Mutating a minibinder against a Paenibacillus acyl carrier protein

The target was an acyl carrier protein from Paenibacillus: MNEIELKLRNFISELTENKEAVFALGLEDSLSDIGLNSIKFIELVVAIESESGIEFDDEDLDIKNFENLNKLISYIEGKI

The starting binder was: QLREEIARMMIDYIIREAGDIESEADSVLEEARRELNSGDPDTEVVRAKIDRLNELREELIEYMAELRDILRELRQ

Predicted starting complex, target first:
């Protein structure tokens, strides 16, 4: 598990209060199924930006673009 | 104190507006699915529904950007 993936799972675990499910989640599995909604997604974005220094473009603040962990990881790697 | 209270009021407003947008998007999506599953779908009706969904997405994104900005400020 790479460093970005580990940090994402930690943030999502805190936001959803469901660490076991989040760490068992496959990279292509649905984030909404474990309790990530649009509001929690924005909280996650702020946490990512604070930790990494990247900034999400406004047009990318759509949770439907980030249905799984792979989508998030790819986006973050592209901004580094 | 006053800033934090104002920010919470803005967040509550955004959550309500976002909820309304999502509810309309669900309804529009259901209407599009119903048309596509009919015996003779009208492509212009489906196109109009897709256009409306794109408009709703753009409105939601604007609210999400405002929410992100508020949450950034609250972290400081």
């Amino acid at each position: 598990m790479n460093e970005i993936e580990l940090k994402l799972r930690n943030f999502i675990s805190e936001l959803t209060e469901n660490k076991e499910a989040v760490f068992a989640l496959g990279l292509e599995d649905s984030l909404s199924d474990i309790g990530l909604n649009s509001i929690k997604f924005i909280e996650l974005v702020v946490a990512i930006e604070s930790e990494s220094g990247i900034e999400f473009d406004d047009e990318d603040l759509d949770i439907k673009n980030f249905e799984n962990l792979n989508k998030l990881i790819s986006y973050i790697e592209g901004k580094i | 104190q006053l800033r934090e209270e104002i920010a919470r009021m803005m967040i509550d407003y955004i959550i309500r507006e976002a909820g309304d947008i999502e509810s309309e998007a669900d309804s529009v999506l259901e209407e599009a699915r119903r048309e596509l599953n009919s015996g003779d779908p009208d492509t212009e009706v489906v196109r109009a529904k897709i256009d409306r969904l794109n408009e709703l997405r753009e409105e939601l994104i604007e609210y999400m950007a405002e929410l992100r900005d508020i949450l950034r400020e609250l972290r400081q």

The structures and binding effects described here all came from computation, so treat them as reasonable guesses rather than measurements.

Step 1 suggested that with I61V+L67V+R68P+R72Q, the binder may well bind far less avidly. No reliable pose emerged. On the binder's second helix, Arg68 had formed salt bridges with the target's Glu49 and Asp58 and a hydrogen bond to its Phe56 backbone. Proline cannot do this and tends to break helices, making it a likely culprit, though the other mutations also altered contact residues.

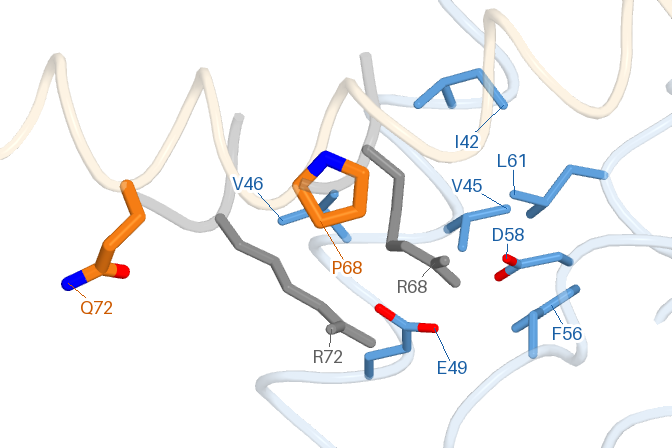
R68P+R72Q laid onto the earlier pose near target Ile42, Glu49 and Asp58, with old side chains gray, new ones orange and target residues blue. Each close-up shows one of several predicted models, with close polar atoms joined by dashes; only those that persist from model to model count as bonds in the text.

In step 2, M64V+A65V was applied to the starting design, and the predicted association weakened sharply. Binder Met64 had rested against target Ile42, and binder Ala65 against target Asp58. Valine has less reach than methionine and suits a helix less well than either original residue, but without a dependable pose those remained possible explanations only.

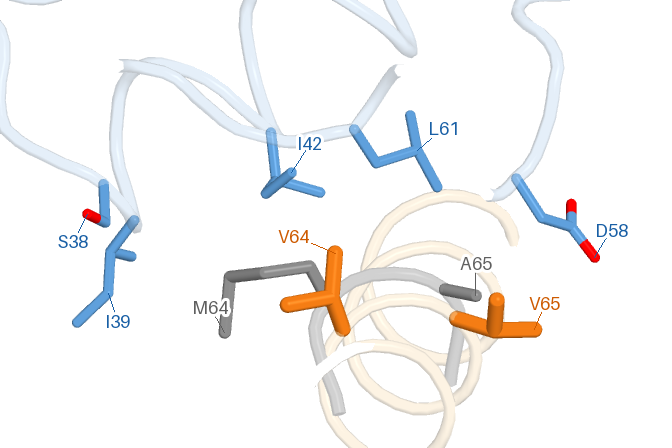
M64V+A65V beside target Ile42, Asp58 and Leu61.

Step 3, R57K+I61M+R68Y+R75K, seemed to hurt predicted binding badly, and the binder could not be placed with confidence. The lysines preserved positive charge, whereas tyrosine removed it from between the target's acidic Glu49 and Asp58. That loss plausibly mattered, although it was not tested alone.

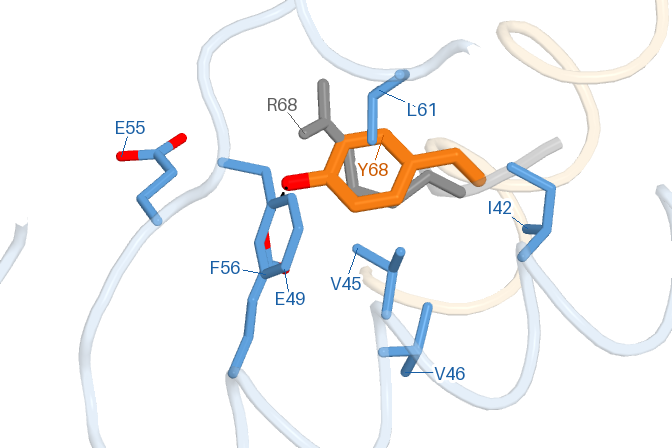
R68Y with target Ile42, Val46, Glu49 and Phe56.

In step 4, R57M+I61N+L67R+L71E was expected to weaken the complex greatly. Binder Leu67 had covered target Ile39 and Ile42, while binder Leu71 lay against target Ile42 and Glu43. The variant had no clear pose, perhaps because it put charges over a greasy patch and a glutamate beside another acid.

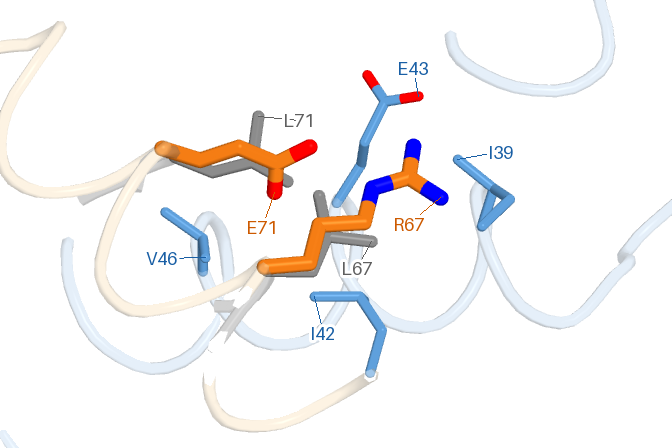
L67R+L71E laid onto the earlier pose by target Ile39, Ile42 and Glu43.

After E22T+R57F in step 5, predicted binding was much reduced. Glu22, on the binder's first helix, had hydrogen-bonded to target Ser38, and binder Arg57 had paired with target Asp62. Threonine may have been too short, and phenylalanine cannot form a salt bridge. No trustworthy pose came out, and the starting design remained the best so far.

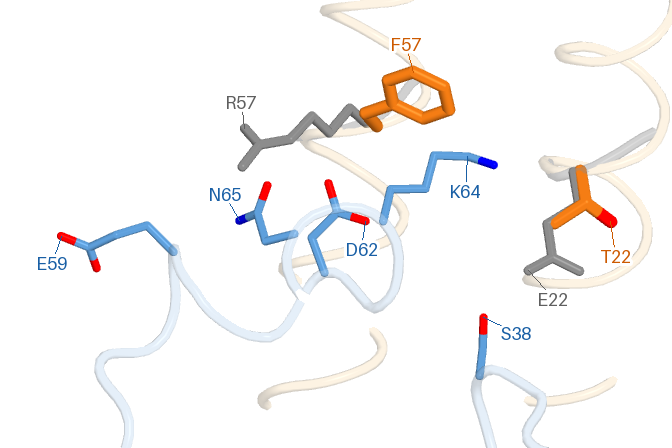
E22T+R57F laid onto the earlier pose near target Ser38 and Asp62.

Once A18V+M64V+A65V+L67Y was introduced in step 6, the modelled interaction strengthened, making this the best design so far. Binder Val18 reached target Ile39, where alanine had made no steady contact. Binder Tyr67 kept leucine's packing against target Ile39 and Ile42 and added packing and a hydrogen bond with Glu43, a sensible fit for a hydrophobic patch with a polar rim. Binder Val64 touched target Ile42 and Leu61, and binder Val65 stayed against target Asp58, though binder Arg68 lost its bridge to target Glu49.

The same M64V+A65V pair had fared very poorly in step 2, so A18V, L67Y or both evidently made the difference.

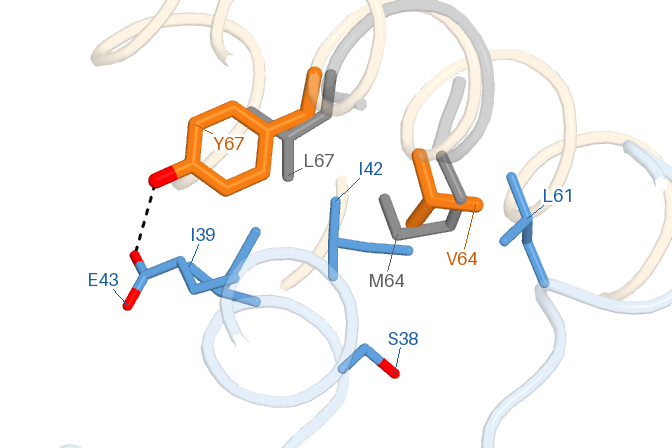
M64V+L67Y among target Ile39, Ile42, Glu43 and Leu61.

Step 7 predicted that with E22D+S27R+R57S+R72Y added, the binder may well bind more avidly, and all four were carried forward. Binder Asp22 hydrogen-bonded to the backbone of target Ser38 as well as its side chain. Binder Ser57 and Tyr72 traded salt bridges for hydrogen bonds to target Asp62 and Glu49, respectively, and the tyrosine also leaned on target Val46. Binder Arg27 made no steady contact.

Elsewhere, binder Asp26 gained a salt bridge to target Lys64, binder Leu60 and Ile61 settled against target Asp62 and Glu59, and binder Arg68 left target Leu61. The broader footprint may explain the gain.

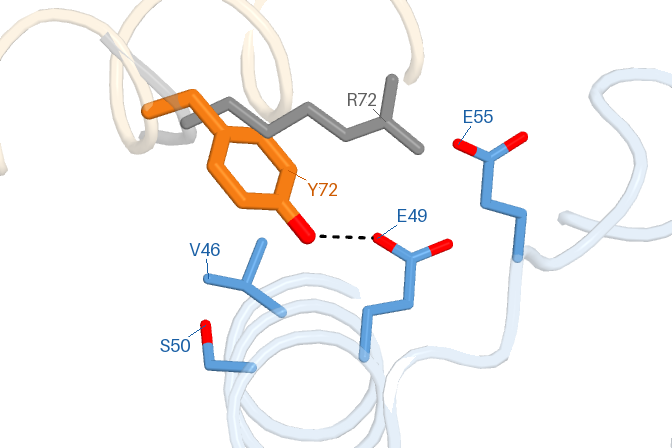
R72Y next to target Val46, Glu49 and Ser50.

Step 8, V18R+R68K+Y72M+R75H, seemed very damaging to predicted binding and gave no reliable pose. In the best design so far, binder Arg68 again bridged target Glu49 and Asp58 while bonding to the Phe56 backbone. Lysine kept the charge but perhaps could not span those partners. The variant also put a charge where binder Val18 had met target Ile39, and removed the binder's Tyr72 hydroxyl.

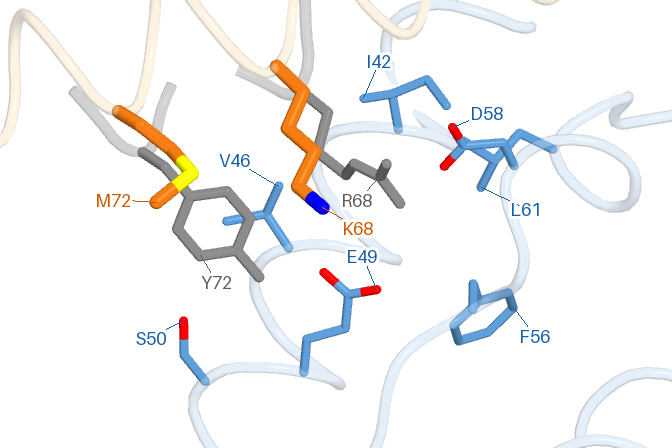
R68K+Y72M laid onto the earlier pose near target Val46, Glu49 and Asp58.

In step 9, I61M+R75K was expected to weaken the complex. Binder Met61 touched target Leu61 and Asp62 as well as Glu59, and binder Lys75 kept arginine's hydrogen bond to target Ser50. However, binder Asp26 lost target Lys64, and binder Leu60 came away from target Asp62. The extra local packing apparently did not repay the losses elsewhere.

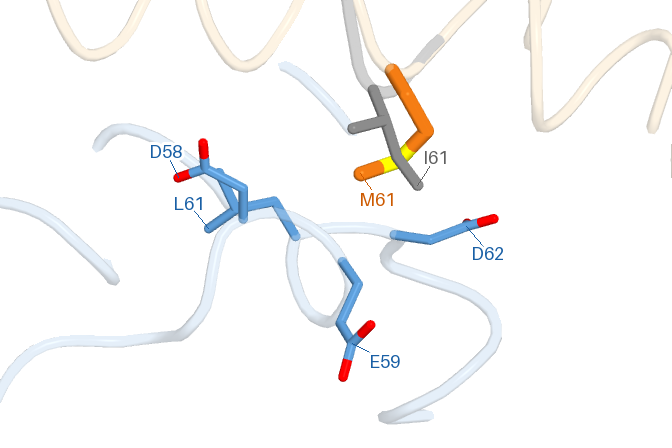
I61M against target Glu59, Leu61 and Asp62.

After D22N+S57D+L60A+Y72F in step 10, computed binding fell steeply, leaving the pose uncertain. Binder Ser57 and Leu60 had both contacted target Asp62, so aspartate may have brought repulsion while alanine removed packing. Phenylalanine kept the ring of binder Tyr72 but lacked the hydroxyl for bonding to target Glu49.

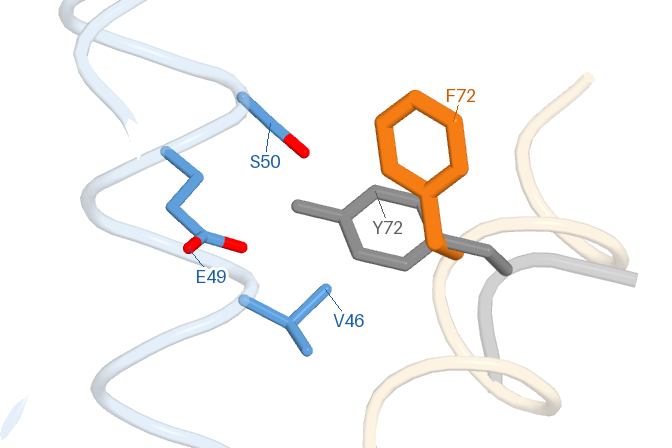
Y72F beside target Val46, Glu49 and Ser50.

Once D26Y+L29I+Y67W+R68G went in at step 11, the predicted interaction weakened greatly, with no settled pose. The binder gave up the charges that had paired its Asp26 with target Lys64 and its Arg68 with target Glu49 and Asp58. Glycine may also have loosened the helix, so little could be concluded about tryptophan itself.

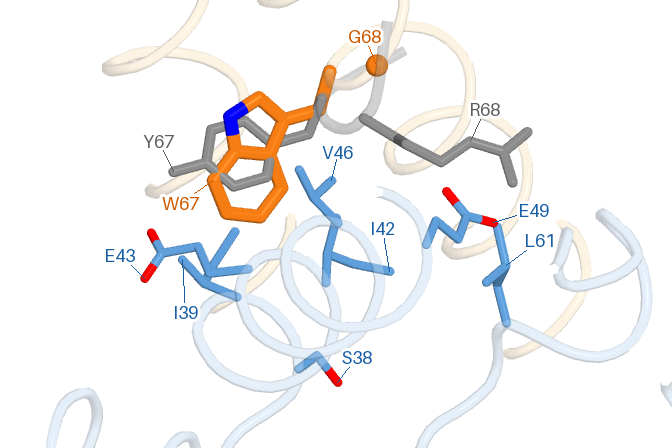
Y67W+R68G laid onto the earlier pose by target Ile39, Ile42, Glu43 and Glu49.

Step 12 predicted that with Y67R+R75T, the binder may well bind much less avidly. No convincing pose was found. Arginine could in principle pair with target Glu43, but probably covered target Ile39 and Ile42 less well than the aromatic ring. Threonine at binder position 75 may also have fallen short of target Ser50.

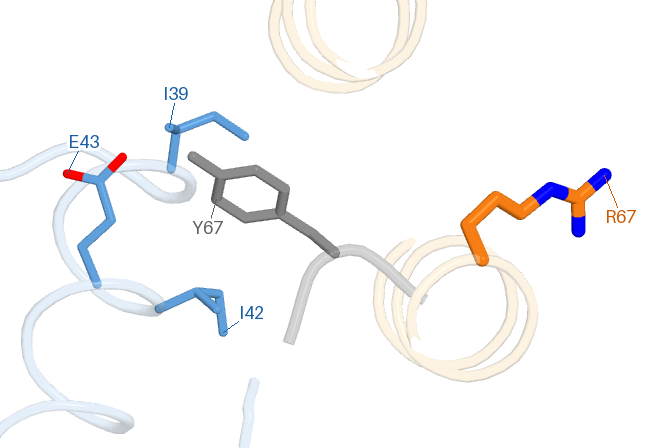
Y67R laid onto the earlier pose at target Ile39, Ile42 and Glu43.

When Y67E+Y72Q was applied in step 13, the modelled association weakened drastically, and the binder's placement became unclear. Each binder tyrosine had combined hydrophobic packing with a hydrogen bond to a target glutamate. Both rings were now gone, and binder Glu67 was probably repelled by target Glu43.

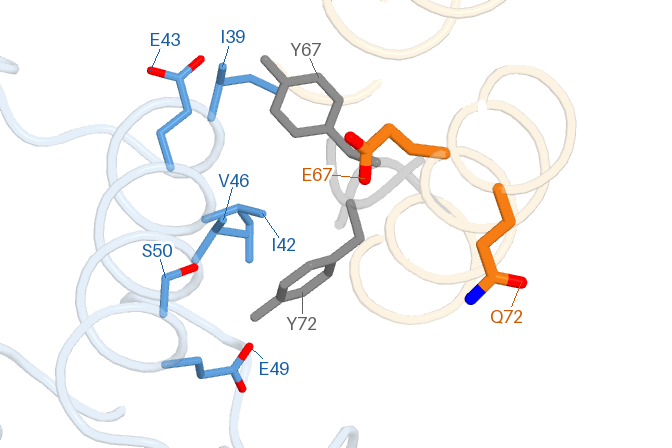
Y67E+Y72Q laid onto the earlier pose near target Ile42, Glu43, Val46 and Glu49.

Step 14, A25S+R75M, seemed to help predicted binding and became the best design so far. Binder Met75 gave up arginine's hydrogen bond to target Ser50 and lay against target Val46, while binder Ser25, like the alanine before it, only grazed target Lys64. Covering more hydrophobic surface was the likelier benefit, though the mutations were never separated.

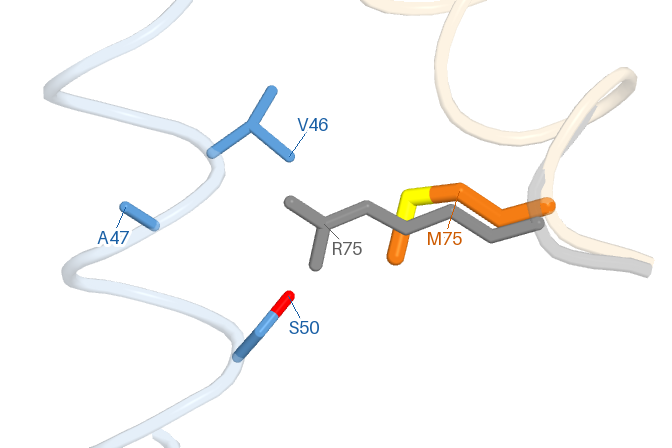
R75M with target Val46, Ala47 and Ser50.

In step 15, D22S+S57R+I61A+R68Y was expected to weaken the complex severely. The binder moved to a different pose, in which its Ser22, Ala61 and Tyr68 had no steady contacts. Its Arg57 met target Ser50, whereas the serine had bonded to target Asp62. Removing several anchors together, including the salt bridges of binder Arg68, probably let it shift.

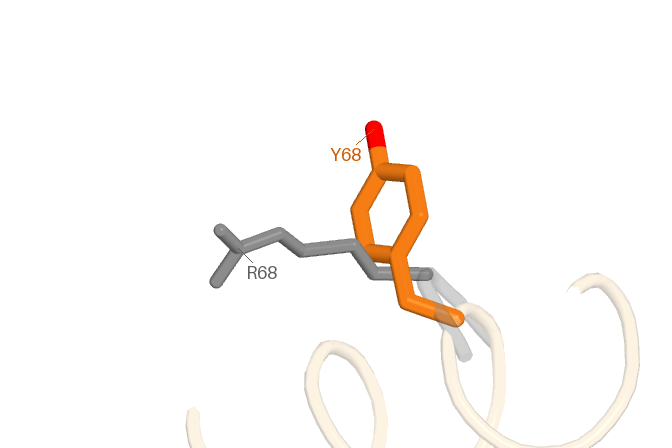
R68Y with the old binder laid onto the new pose, where no target residue is close enough to draw.

After V18F+S57H+R68Y+L71V in step 16, predicted binding was far lower and no firm pose emerged. The binder again lacked Arg68, as in several other very poor variants. Valine also had less reach than binder Leu71 toward target Glu43 and Val46, and phenylalanine may have crowded target Ile39.

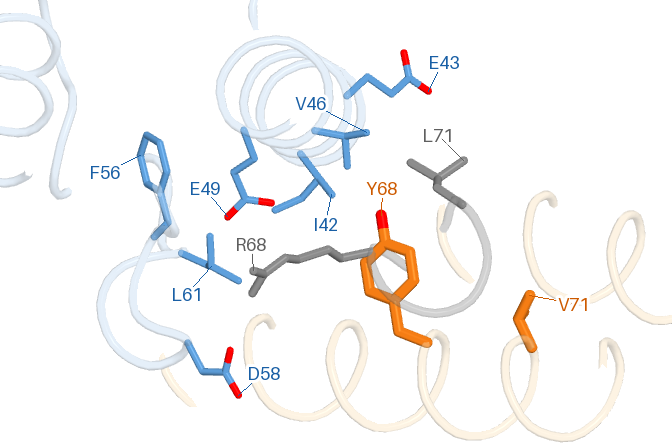
R68Y+L71V laid onto the earlier pose near target Glu43, Val46, Glu49 and Asp58.

Once I15V+L29D+S57Y+V65Y was introduced in step 17, the computed interaction weakened sharply. Shortening binder Ile15 may have loosened its hold on target Ile39, and the tyrosines may have been too bulky beside target Asp62 and Asp58. With no credible pose, the contacts could not settle the cause.

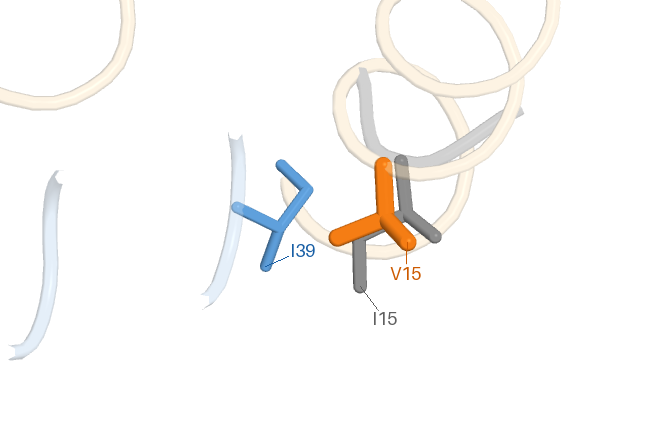
I15V laid onto the earlier pose beside target Ile39.

Step 18 predicted that with D26I+L29Y+Y67M+L71F, the binder may well bind far less avidly. Much of the packing survived: binder Met67 still covered target Ile39 and Ile42, binder Phe71 met target Glu43 and Val46, and binder Arg68 gained contact with that valine. Missing were the binder's Asp26 bridge to target Lys64 and its Tyr67 contacts with target Glu43, which suggested that hydrophobic coverage alone was not enough.

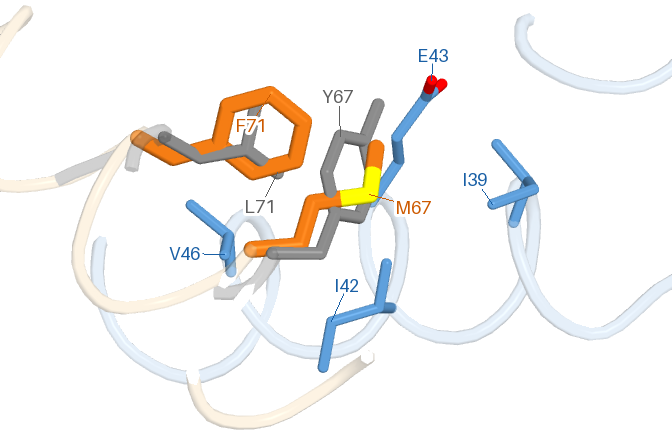
Y67M+L71F against target Ile39, Ile42, Glu43 and Val46.

The best design overall came from step 14 and was predicted to bind far better than the start, with a confidently modelled interface. It carried A18V+E22D+A25S+S27R+R57S+M64V+A65V+L67Y+R72Y+R75M.

Its sequence was: QLREEIARMMIDYIIREVGDIDSESDRVLEEARRELNSGDPDTEVVRAKIDRLNELSEELIEYVVEYRDILYELMQ

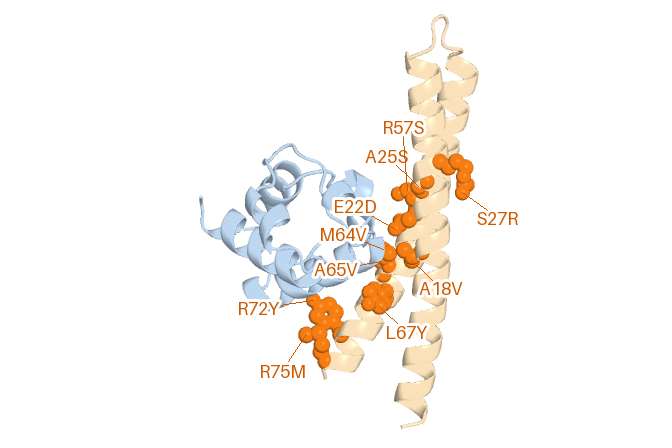
The whole final complex, with the target pale blue, the binder pale orange and side chains that differ from the start as orange spheres.

For this target, the predictions favored hydrophobic cover over its Ile39, Ile42 and Val46, supplied by binder Ile15, Val18, Val64, Leu71 and Met75. Where that patch met the target's Glu43 and Glu49, they favored binder Tyr67 and Tyr72, which could both pack and hydrogen-bond.

Around this core, they favored matched polar partners: binder Arg68 between target Glu49 and Asp58, binder Asp22 at target Ser38, binder Asp26 at target Lys64, and binder Ser57 at target Asp62. The binder's aliphatic Leu60, Ile61 and Val65 lined the target's acidic stretch from Asp58 to Asp62.

The predictions went against every variant that replaced binder Arg68, put a charge at binder position 18, 67 or 71, or removed Asp26 or either interface tyrosine. Since the mutations always came in groups, these are patterns to design around rather than proven effects of single residues.